Interviewer: The target is a PqqD family protein from a Xanthomonadales bacterium: MAIGEVNQGGCFELLPGVVWQPLDDGVMLLDTAKGQYFELNPSGSRMFELLLRESSVAAVAERLLIEFDTDLAQLRPDLDALIEELEQAALIRPVRPAESRS

The starting binder is a nanobody: QVQLQESGGGLVQAGGSLRLSCAASGRTISPYVLGWYRQAPGKERELVATIDIYGTTNYADSVRGRFTIARDNAKNTVYLQMNSLNPEDTAVYYCNADSPVMRAGPDADYWGQGTQVTVSS

In silico complex, binder last:
């Protein structure tokens, strides 16, 4: 079992108490405070991982265009929808510049 | 999480029309695939129509050409326009929201409580 680590380079970060782990065909996120589980499919899992790693949503989209046989018109609404779902579930939040260094 | 509430059901004569509404609260509907299902007495719940986040629709063969699903993300509402109704359309109609990429567990799909549609001959 591997627990994913939030890193400082991503455009989004996990909220406190949220953890995730890989599954056979995706990612599971756990809100440990509420005891709620969320399962992402393979494409959603990759989007999620890149949001935690890439410096911008645009950079996430560029990586996904390389990795998947799709175009920006299809990809960007999917990515935006996932961000909205993850934020509404209180799993991620945008990284604010400069505050992470204080 | 998402709370769904259907409305617009009722009694209608064969050949008539009804428009069902499903208002969502708690979360916006924009990232969800939305659907209408129905269940007649003694039968299993069956798919009627779906509409994805791109606006692409799919219909059961039994309703194609008569029913239209539409979403209004700004009003947080999904609709089912039902025309040329016949008695076989009599059922409880349920609204559903499902994510194409993320599933909440143990709380899976989001369902409304249903609205009765009765078509008299």
């Amino acid at each position: 079992m591997a627990i994913g680590e939030v890193n400082q380079g991503g455009c989004f970060e996990l909220l406190p108490g949220v953890v995730w782990q890989p599954l056979d065909d995706g990612v599971m996120l756990l809100d440990t405070a509420k005891g709620q589980y969320f399962e992402l499919n393979p494409s959603g899992s990759r989007m999620f991982e890149l949001l935690l790693r890439e410096s911008s949503v645009a950079a996430v989209a560029e990586r996904l265009l390389i990795e998947f046989d799709t175009d920006l018109a299809q990809l960007r609404p999917d990515l935006d929808a996932l961000i909205e779902e993850l934020e509404q579930a209180a799993l991620i939040r945008p990284v604010r510049p400069a505050e992470s260094r204080s | 999480q998402v709370q769904l509430q259907e409305s617009g059901g009722g009694l209608v004569q064969a050949g008539g029309s009804l428009r069902l509404s499903c208002a969502a609260s708690g979360r916006t509907i924009s990232p969800y695939v939305l659907g209408w299902y129905r269940q007649a007495p003694g039968k299993e719940r069956e798919l009627v129509a779906t509409i994805d986040i791109y606006g692409t629709t799919n219909y059961a063969d039994s309703v194609r050409g008569r029913f239209t699903i539409a979403r209004d993300n700004a009003k947080n509402t999904v609709y089912l326009q039902m025309n040329s109704l016949n008695p076989e359309d009599t059922a409880v109609y349920y609204c559903n929201a499902d994510s194409p990429v993320m599933r909440a567990g143990p709380d899976a799909d989001y369902w409304g409580q249903g609205t009765q549609v009765t078509v008299s001959s």

Numbering runs sequentially along each chain, with no antibody scheme. What is the site like?

Designer: The target offers a helical face bearing the acidic Asp78, Glu84 and Glu85, beside a strand that includes Tyr37 to Leu40. The binder's CDR1 and CDR2 lie against the helical face, while CDR3 pairs its backbone with the strand. Every structure and binding effect here is a computed prediction, not a measurement.

Interviewer: The first step is S30A+A104V. The binder's Ser30, in CDR1, hydrogen-bonds to the target's Glu84, and Ala104, in CDR3, rests against the target's Phe38. Is the effect on affinity positive, negative or null?

Designer: Negative, by prediction, and no reliable pose emerges. Alanine lacks serine's hydroxyl, and valine may crowd the strand, but the two effects can't be separated.

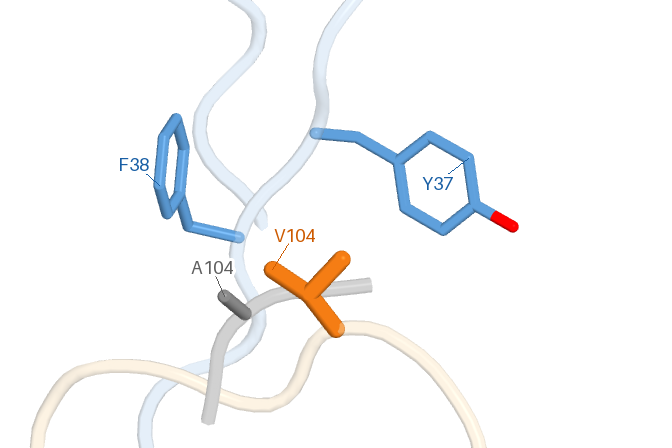
A104V near the target's Tyr37 and Phe38, with the old side chain gray, the new one orange and target residues blue. Throughout, dashed lines are the polar contacts of just the one model drawn; only those that persist from model to model count as bonds in the text.

Interviewer: In the starting binder, CDR2's Tyr54 touches the target's Gln74 and Pro77 and hydrogen-bonds to Gln74 and Asp78. CDR3's Met102 lies against the target's Phe38, Leu40 and Glu85. What does Y54V+M102H do to affinity?

Designer: It is predicted to lower it, leaving the placement uncertain. Valine can't make tyrosine's bonds, and polar histidine may suit that largely oily patch poorly.

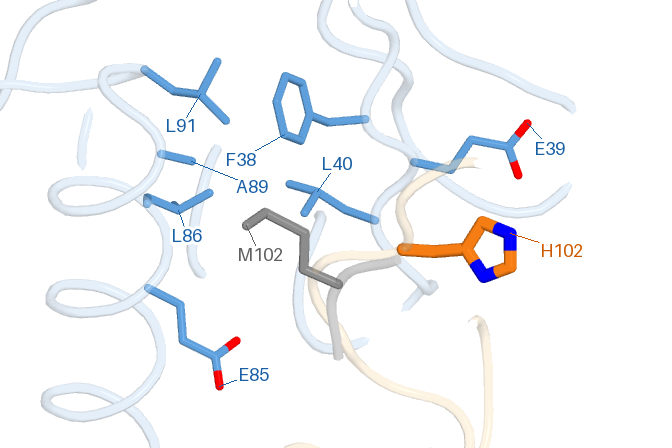
M102H beside the target's Phe38, Leu40 and Glu85.

Interviewer: S30V+I53V replaces the serine bonded to the target's Glu84, plus a CDR2 isoleucine that grazes the target's Pro77, Asp78 and Ala81. I'm worried it might wreck binding. Should I be?

Designer: Yes, binding is predicted to worsen, with no dependable pose. Losing the Ser30 hydroxyl is again a suspect, though the shorter residue at 53 could contribute.

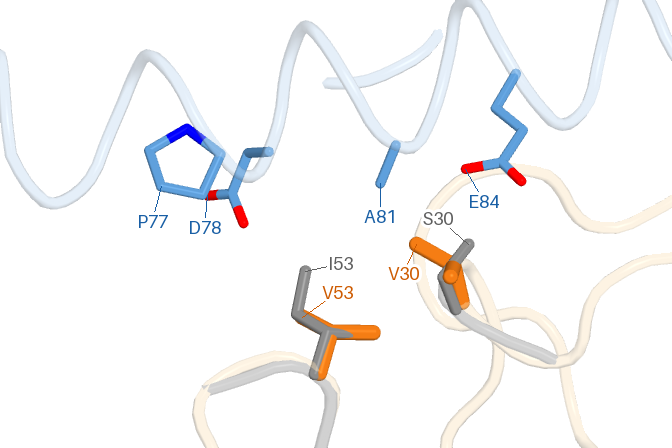
S30V and I53V, overlaid on the earlier pose, near the target's Pro77, Ala81 and Glu84.

Interviewer: Y54E+V101F changes that tyrosine along with CDR3's Val101, which touches the target's Asn41 and pairs backbones with it. Hypothetically, would this make the binder worse or better?

Designer: Far better, the prediction says, and it becomes the current lead. Phe101 keeps the backbone bond and reaches the target's Gly44, Met47, Asp78 and Leu82, probably filling a hollow that valine leaves empty. Glu54 touches only Pro77. The binder's Ile53 also settles against Pro77, and Met102 gains the target's Leu86 and Leu91.

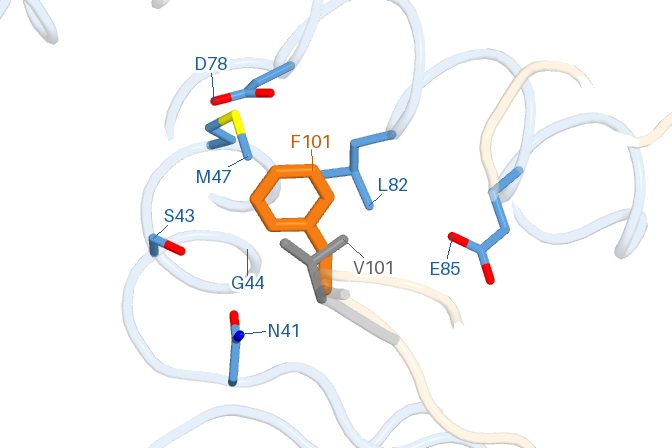
V101F among the target's Asn41, Gly44, Met47, Asp78 and Leu82.

Interviewer: In CDR1, Thr28 hydrogen-bonds to the target's Glu84 and Gln88, and Pro31 sits against its Ala81, Glu84 and Glu85. What happens when the current lead carries T28A+P31S?

Designer: Predicted binding deteriorates sharply. Ala28 keeps only a backbone bond to Gln88, Ser31 touches only Ala81, and Ile53 leaves Pro77. Losing a hydroxyl and a rigid ring together plausibly loosens CDR1's hold on the helix.

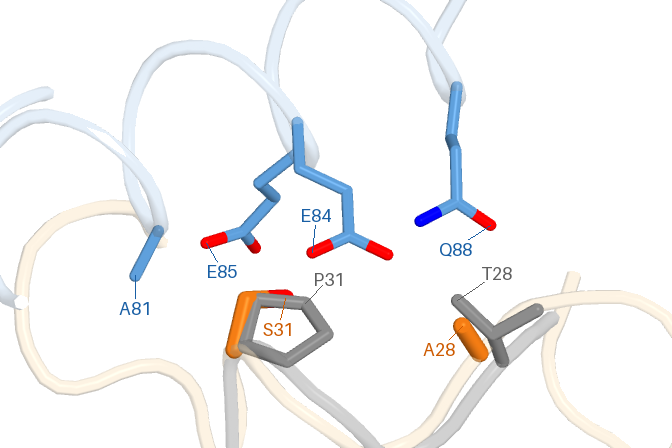
T28A and P31S facing the target's Ala81, Glu84, Glu85 and Gln88.

Interviewer: The binder's Ser30 bonds to the target's Glu84, and CDR3's Ser99 to Glu85. Is the effect of S30K+S99Y positive, negative or null?

Designer: Strongly negative in the prediction, with no convincing complex. Lysine might seem a natural partner for glutamate, but these changes swap two short hydrogen-bond donors for much larger residues, which may disturb the fit.

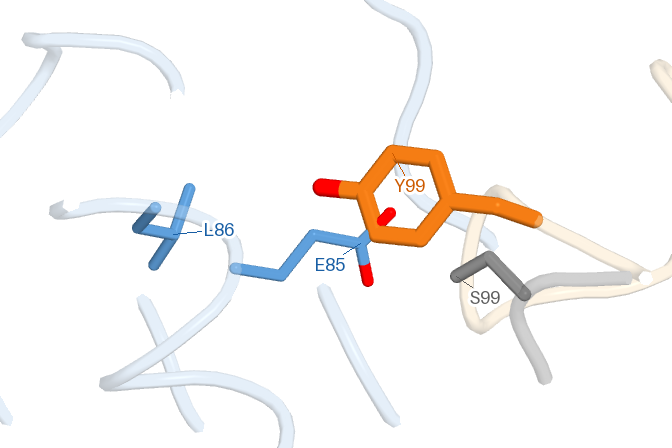
S99Y, overlaid on the earlier pose, by the target's Glu85 and Leu86.

Interviewer: S30R+Y32R replaces that same Ser30 and CDR1's Tyr32, which only brushes the target's Glu85. What does it do to affinity?

Designer: Computed affinity falls steeply, and the binder finds no clear position. Positive charge alone evidently doesn't satisfy this acidic face, perhaps because arginine is too long here.

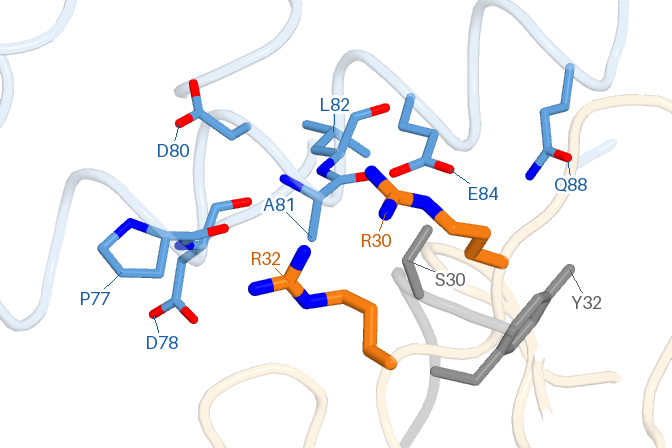
S30R and Y32R, overlaid on the earlier pose, near the target's Asp78, Ala81 and Glu84.

Interviewer: S99R+F101I alters the serine bonded to the target's Glu85 and the ring lying against its Gly44, Met47, Asp78 and Leu82. Should I worry?

Designer: Yes, binding is expected to be much worse, and the pose is unresolved. Isoleucine probably can't fill the ring's space, although Arg99 may do its own harm.

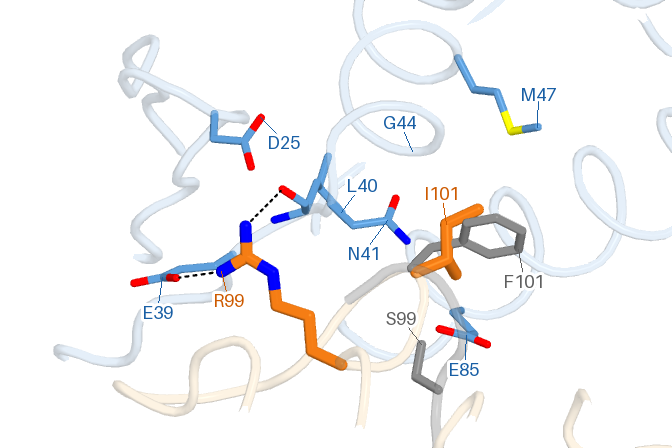
S99R and F101I near the target's Asn41, Gly44, Met47 and Glu85.

Interviewer: F101I+P106F pairs that same ring replacement with a change to a CDR3 proline that scarcely meets the target's Tyr37. Worse or better?

Designer: Much worse, as modelled, again without a trustworthy pose. Two losses sharing Ile101 point toward the ring's importance, though removing a proline could also reshape the loop.

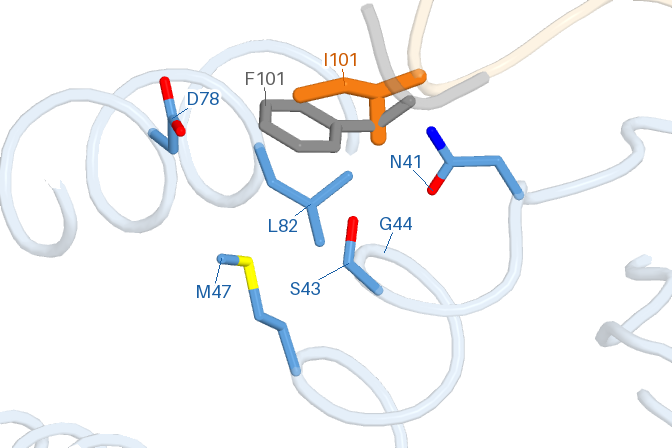
F101I beside the target's Gly44, Met47, Asp78 and Leu82.

Interviewer: The binder's Pro31 lies against the target's Ala81, Glu84 and Glu85, and Glu54 against Pro77. What happens with P31E+E54D?

Designer: Binding is predicted to deteriorate badly, and the arrangement is uncertain. Glu31 would put negative charge beside two target glutamates, a likelier problem than shortening residue 54.

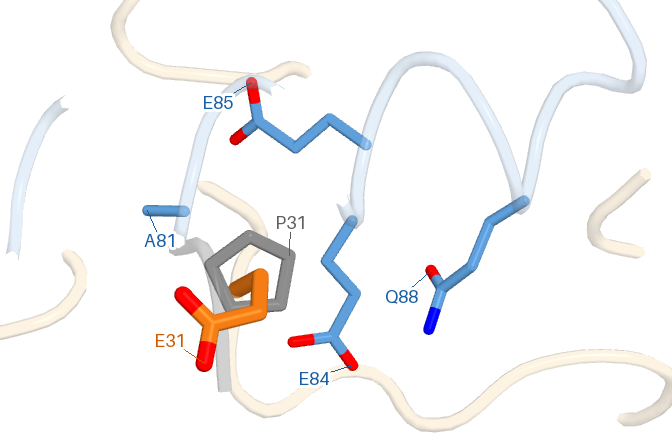
P31E near the target's Ala81, Glu84 and Glu85.

Interviewer: Next is T28D+M102R. Thr28 bonds to the target's Glu84 and Gln88, while Met102 contacts its Phe38, Leu40, Glu85, Leu86 and Leu91. Positive, negative or null?

Designer: Heavily negative, by prediction, with no credible pose. Aspartate may repel Glu84, and arginine would bring a charge into mostly hydrophobic surroundings. Either could suffice.

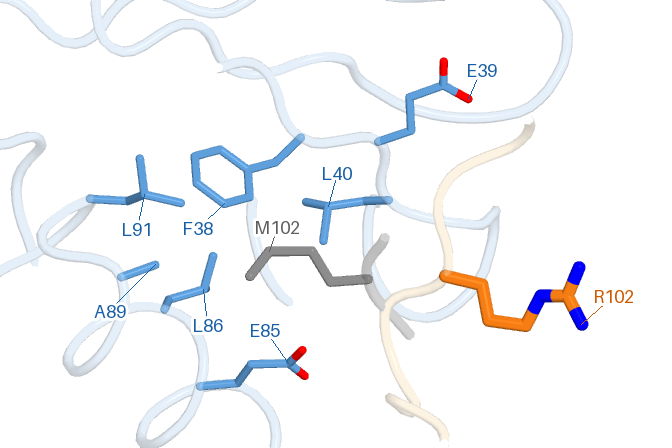
M102R, overlaid on the earlier pose, among the target's Phe38, Leu40, Leu86 and Leu91.

Interviewer: P31E+P100Q replaces the proline against the target's Glu84 and Glu85, and a CDR3 proline whose backbone bonds to its Asn41. What does that do to affinity?

Designer: It lowers predicted affinity greatly, and no placement stands out. Charge repulsion at Glu31 is again plausible, so this says little about glutamine at 100.

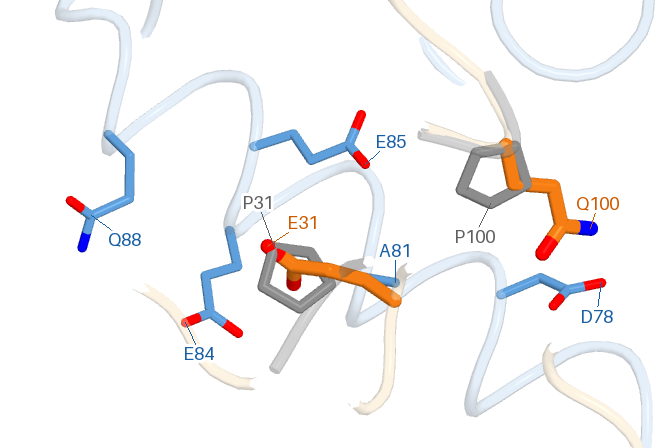
P31E and P100Q near the target's Asp78, Glu84 and Glu85.

Interviewer: The binder's Glu54 touches the target's Pro77, and Ser99 bonds to Glu85. Might E54W+S99F wreck binding?

Designer: Yes, a large loss is predicted, with the pose left in doubt. Phenylalanine can't make serine's bond, and tryptophan adds considerable bulk, but there are no reliable contacts to show which matters.

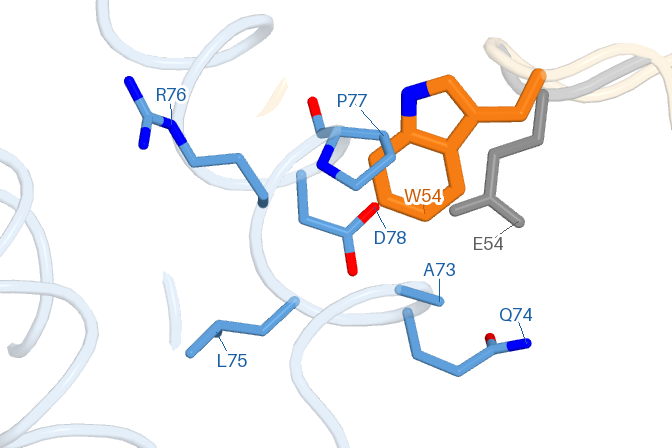
E54W, overlaid on the earlier pose, near the target's Gln74, Pro77 and Asp78.

Interviewer: T28S+E54Y trims the threonine bonded to the target's Glu84 and Gln88, and restores tyrosine where Glu54 meets Pro77. Would it bind worse or better?

Designer: Neither, by prediction, so the current lead stays. Ser28 keeps the Glu84 bond and the backbone bond to Gln88. Tyr54 bonds to the target's Gln74 and Asp78 again, while Ile53 loses Pro77. Since tyrosine returns at no apparent net cost, Phe101 probably supplied most of the earlier gain.

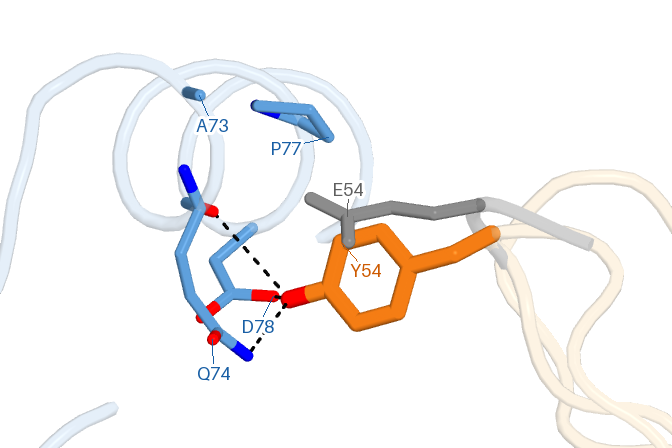
E54Y beside the target's Gln74, Pro77 and Asp78.

Interviewer: E54H+S99F again replaces the binder residues meeting the target's Pro77 and Glu85. What happens to binding?

Designer: It is expected to deteriorate. His54 touches Gln74, and Phe99 lies against the target's Ala81, Leu82 and Glu85. The binder's Arg27 gains a salt bridge to Glu85, and Tyr32 a hydrogen bond to it, but Thr28 loses its bonds to Glu84 and Gln88. A ring can therefore fit at 99, seemingly at the expense of CDR1's original hold.

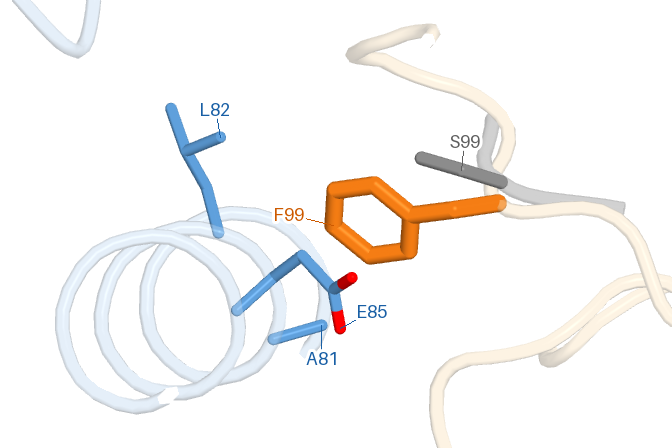
S99F against the target's Ala81, Leu82 and Glu85.

Interviewer: Back in CDR1, Pro31 rests on the target's Ala81, Glu84 and Glu85, and Tyr32 skims Glu85. Is P31D+Y32E positive, negative or null?

Designer: Very negative in the model. Asp31 ends up near Glu84, and Glu32 near both glutamates. The binder shifts, bringing its Tyr110 onto the target's Phe38 and breaking Thr28's bonds. Repulsion between like charges is the likely cause.

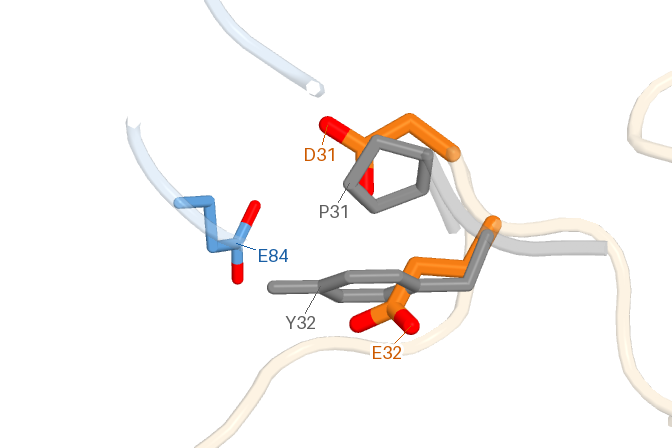
P31D and Y32E near the target's Glu84, with the old binder overlaid on the new pose.

Interviewer: P31L+Y32F makes those same two positions, facing the target's acidic helix, hydrophobic without adding charge. What does it do to affinity?

Designer: Predicted affinity drops a long way, and no firm pose remains. Repulsion can't explain this one. Proline's compact shape and backbone constraint may matter, though Tyr32 also loses its hydroxyl.

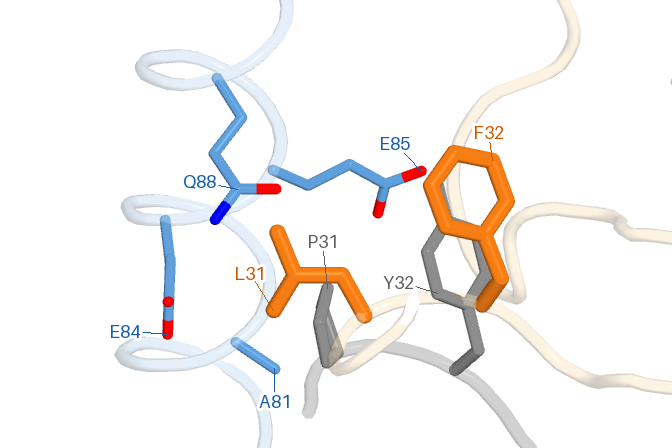
P31L and Y32F near the target's Ala81, Glu84 and Glu85.

Interviewer: In CDR3, Pro100 makes a backbone bond to the target's Asn41, and Met102 occupies the patch around its Phe38, Leu40, Leu86 and Leu91. Should P100K+M102F worry me?

Designer: No, it is predicted to enhance binding, and becomes the current lead. Lys100 keeps the backbone bond and adds a salt bridge to the target's Asp78. Phe102 meets the same residues as methionine, perhaps more snugly. The binder's Arg103 gains a salt bridge to the target's Asp25 and contact with Glu39, and Arg27 bonds to Gln88's backbone. Ala104 leaves Phe38, and Gly105 loses its backbone bond to the target's Tyr37. Either change could drive the gain.

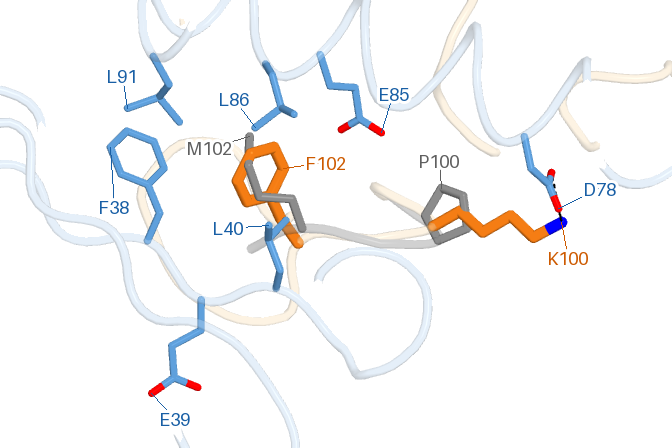
P100K and M102F near the target's Asp78, Phe38, Leu40, Leu86 and Leu91.

Interviewer: K100P+F102L replaces the lysine paired with the target's Asp78 and the ring in that hydrophobic patch. Worse or better?

Designer: Worse than the current lead, by prediction. Pro100 retains only the Asn41 bond, and Leu102 doesn't reach Leu91. Arg103 loses Asp25, while Ala104 and Gly105 regain their old contacts. The missing salt bridges and smaller side chain may both count.

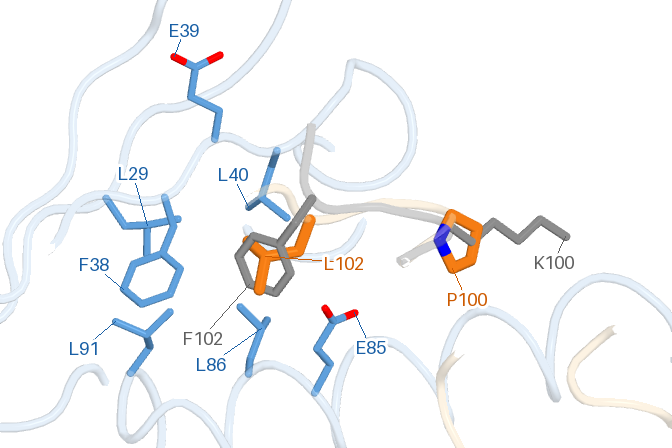
K100P and F102L, with the target's Phe38, Leu40, Leu86 and Leu91.

Interviewer: Which design comes out best overall?

Designer: The one carrying Y54E+P100K+V101F+M102F. It is predicted to bind far better than the start, with moderate confidence in the interface. Its sequence is: QVQLQESGGGLVQAGGSLRLSCAASGRTISPYVLGWYRQAPGKERELVATIDIEGTTNYADSVRGRFTIARDNAKNTVYLQMNSLNPEDTAVYYCNADSKFFRAGPDADYWGQGTQVTVSS

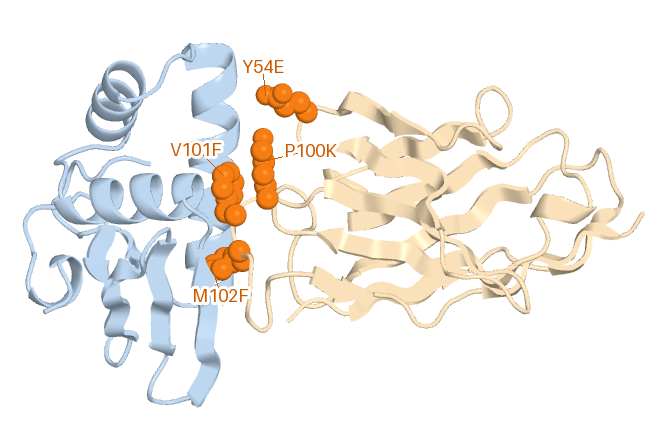
The final complex, with the target pale blue, the binder pale orange and side chains that differ from the start as orange spheres.

Interviewer: So what does this target want from a binder?

Designer: The predictions favor a CDR3 that pairs its backbone with the target's Glu39 and Asn41 and presents two aromatic rings: Phe101 toward Gly44, Met47 and Leu82, and Phe102 toward Phe38, Leu40, Leu86 and Leu91. Positive residues flank them, Lys100 reaching the target's Asp78 and Arg103 its Asp25 and Glu39.

Against the acidic helix, they favor small hydroxyl side chains at binder positions 28, 30 and 99, and proline at 31. Position 54 seems to accept glutamate or tyrosine. They disfavor acids near the target's Glu84 and Glu85, long or bulky replacements for the serines, smaller branched residues at 101, and polar or charged ones at 102. Because the changes always come in pairs, each single-position preference remains an inference.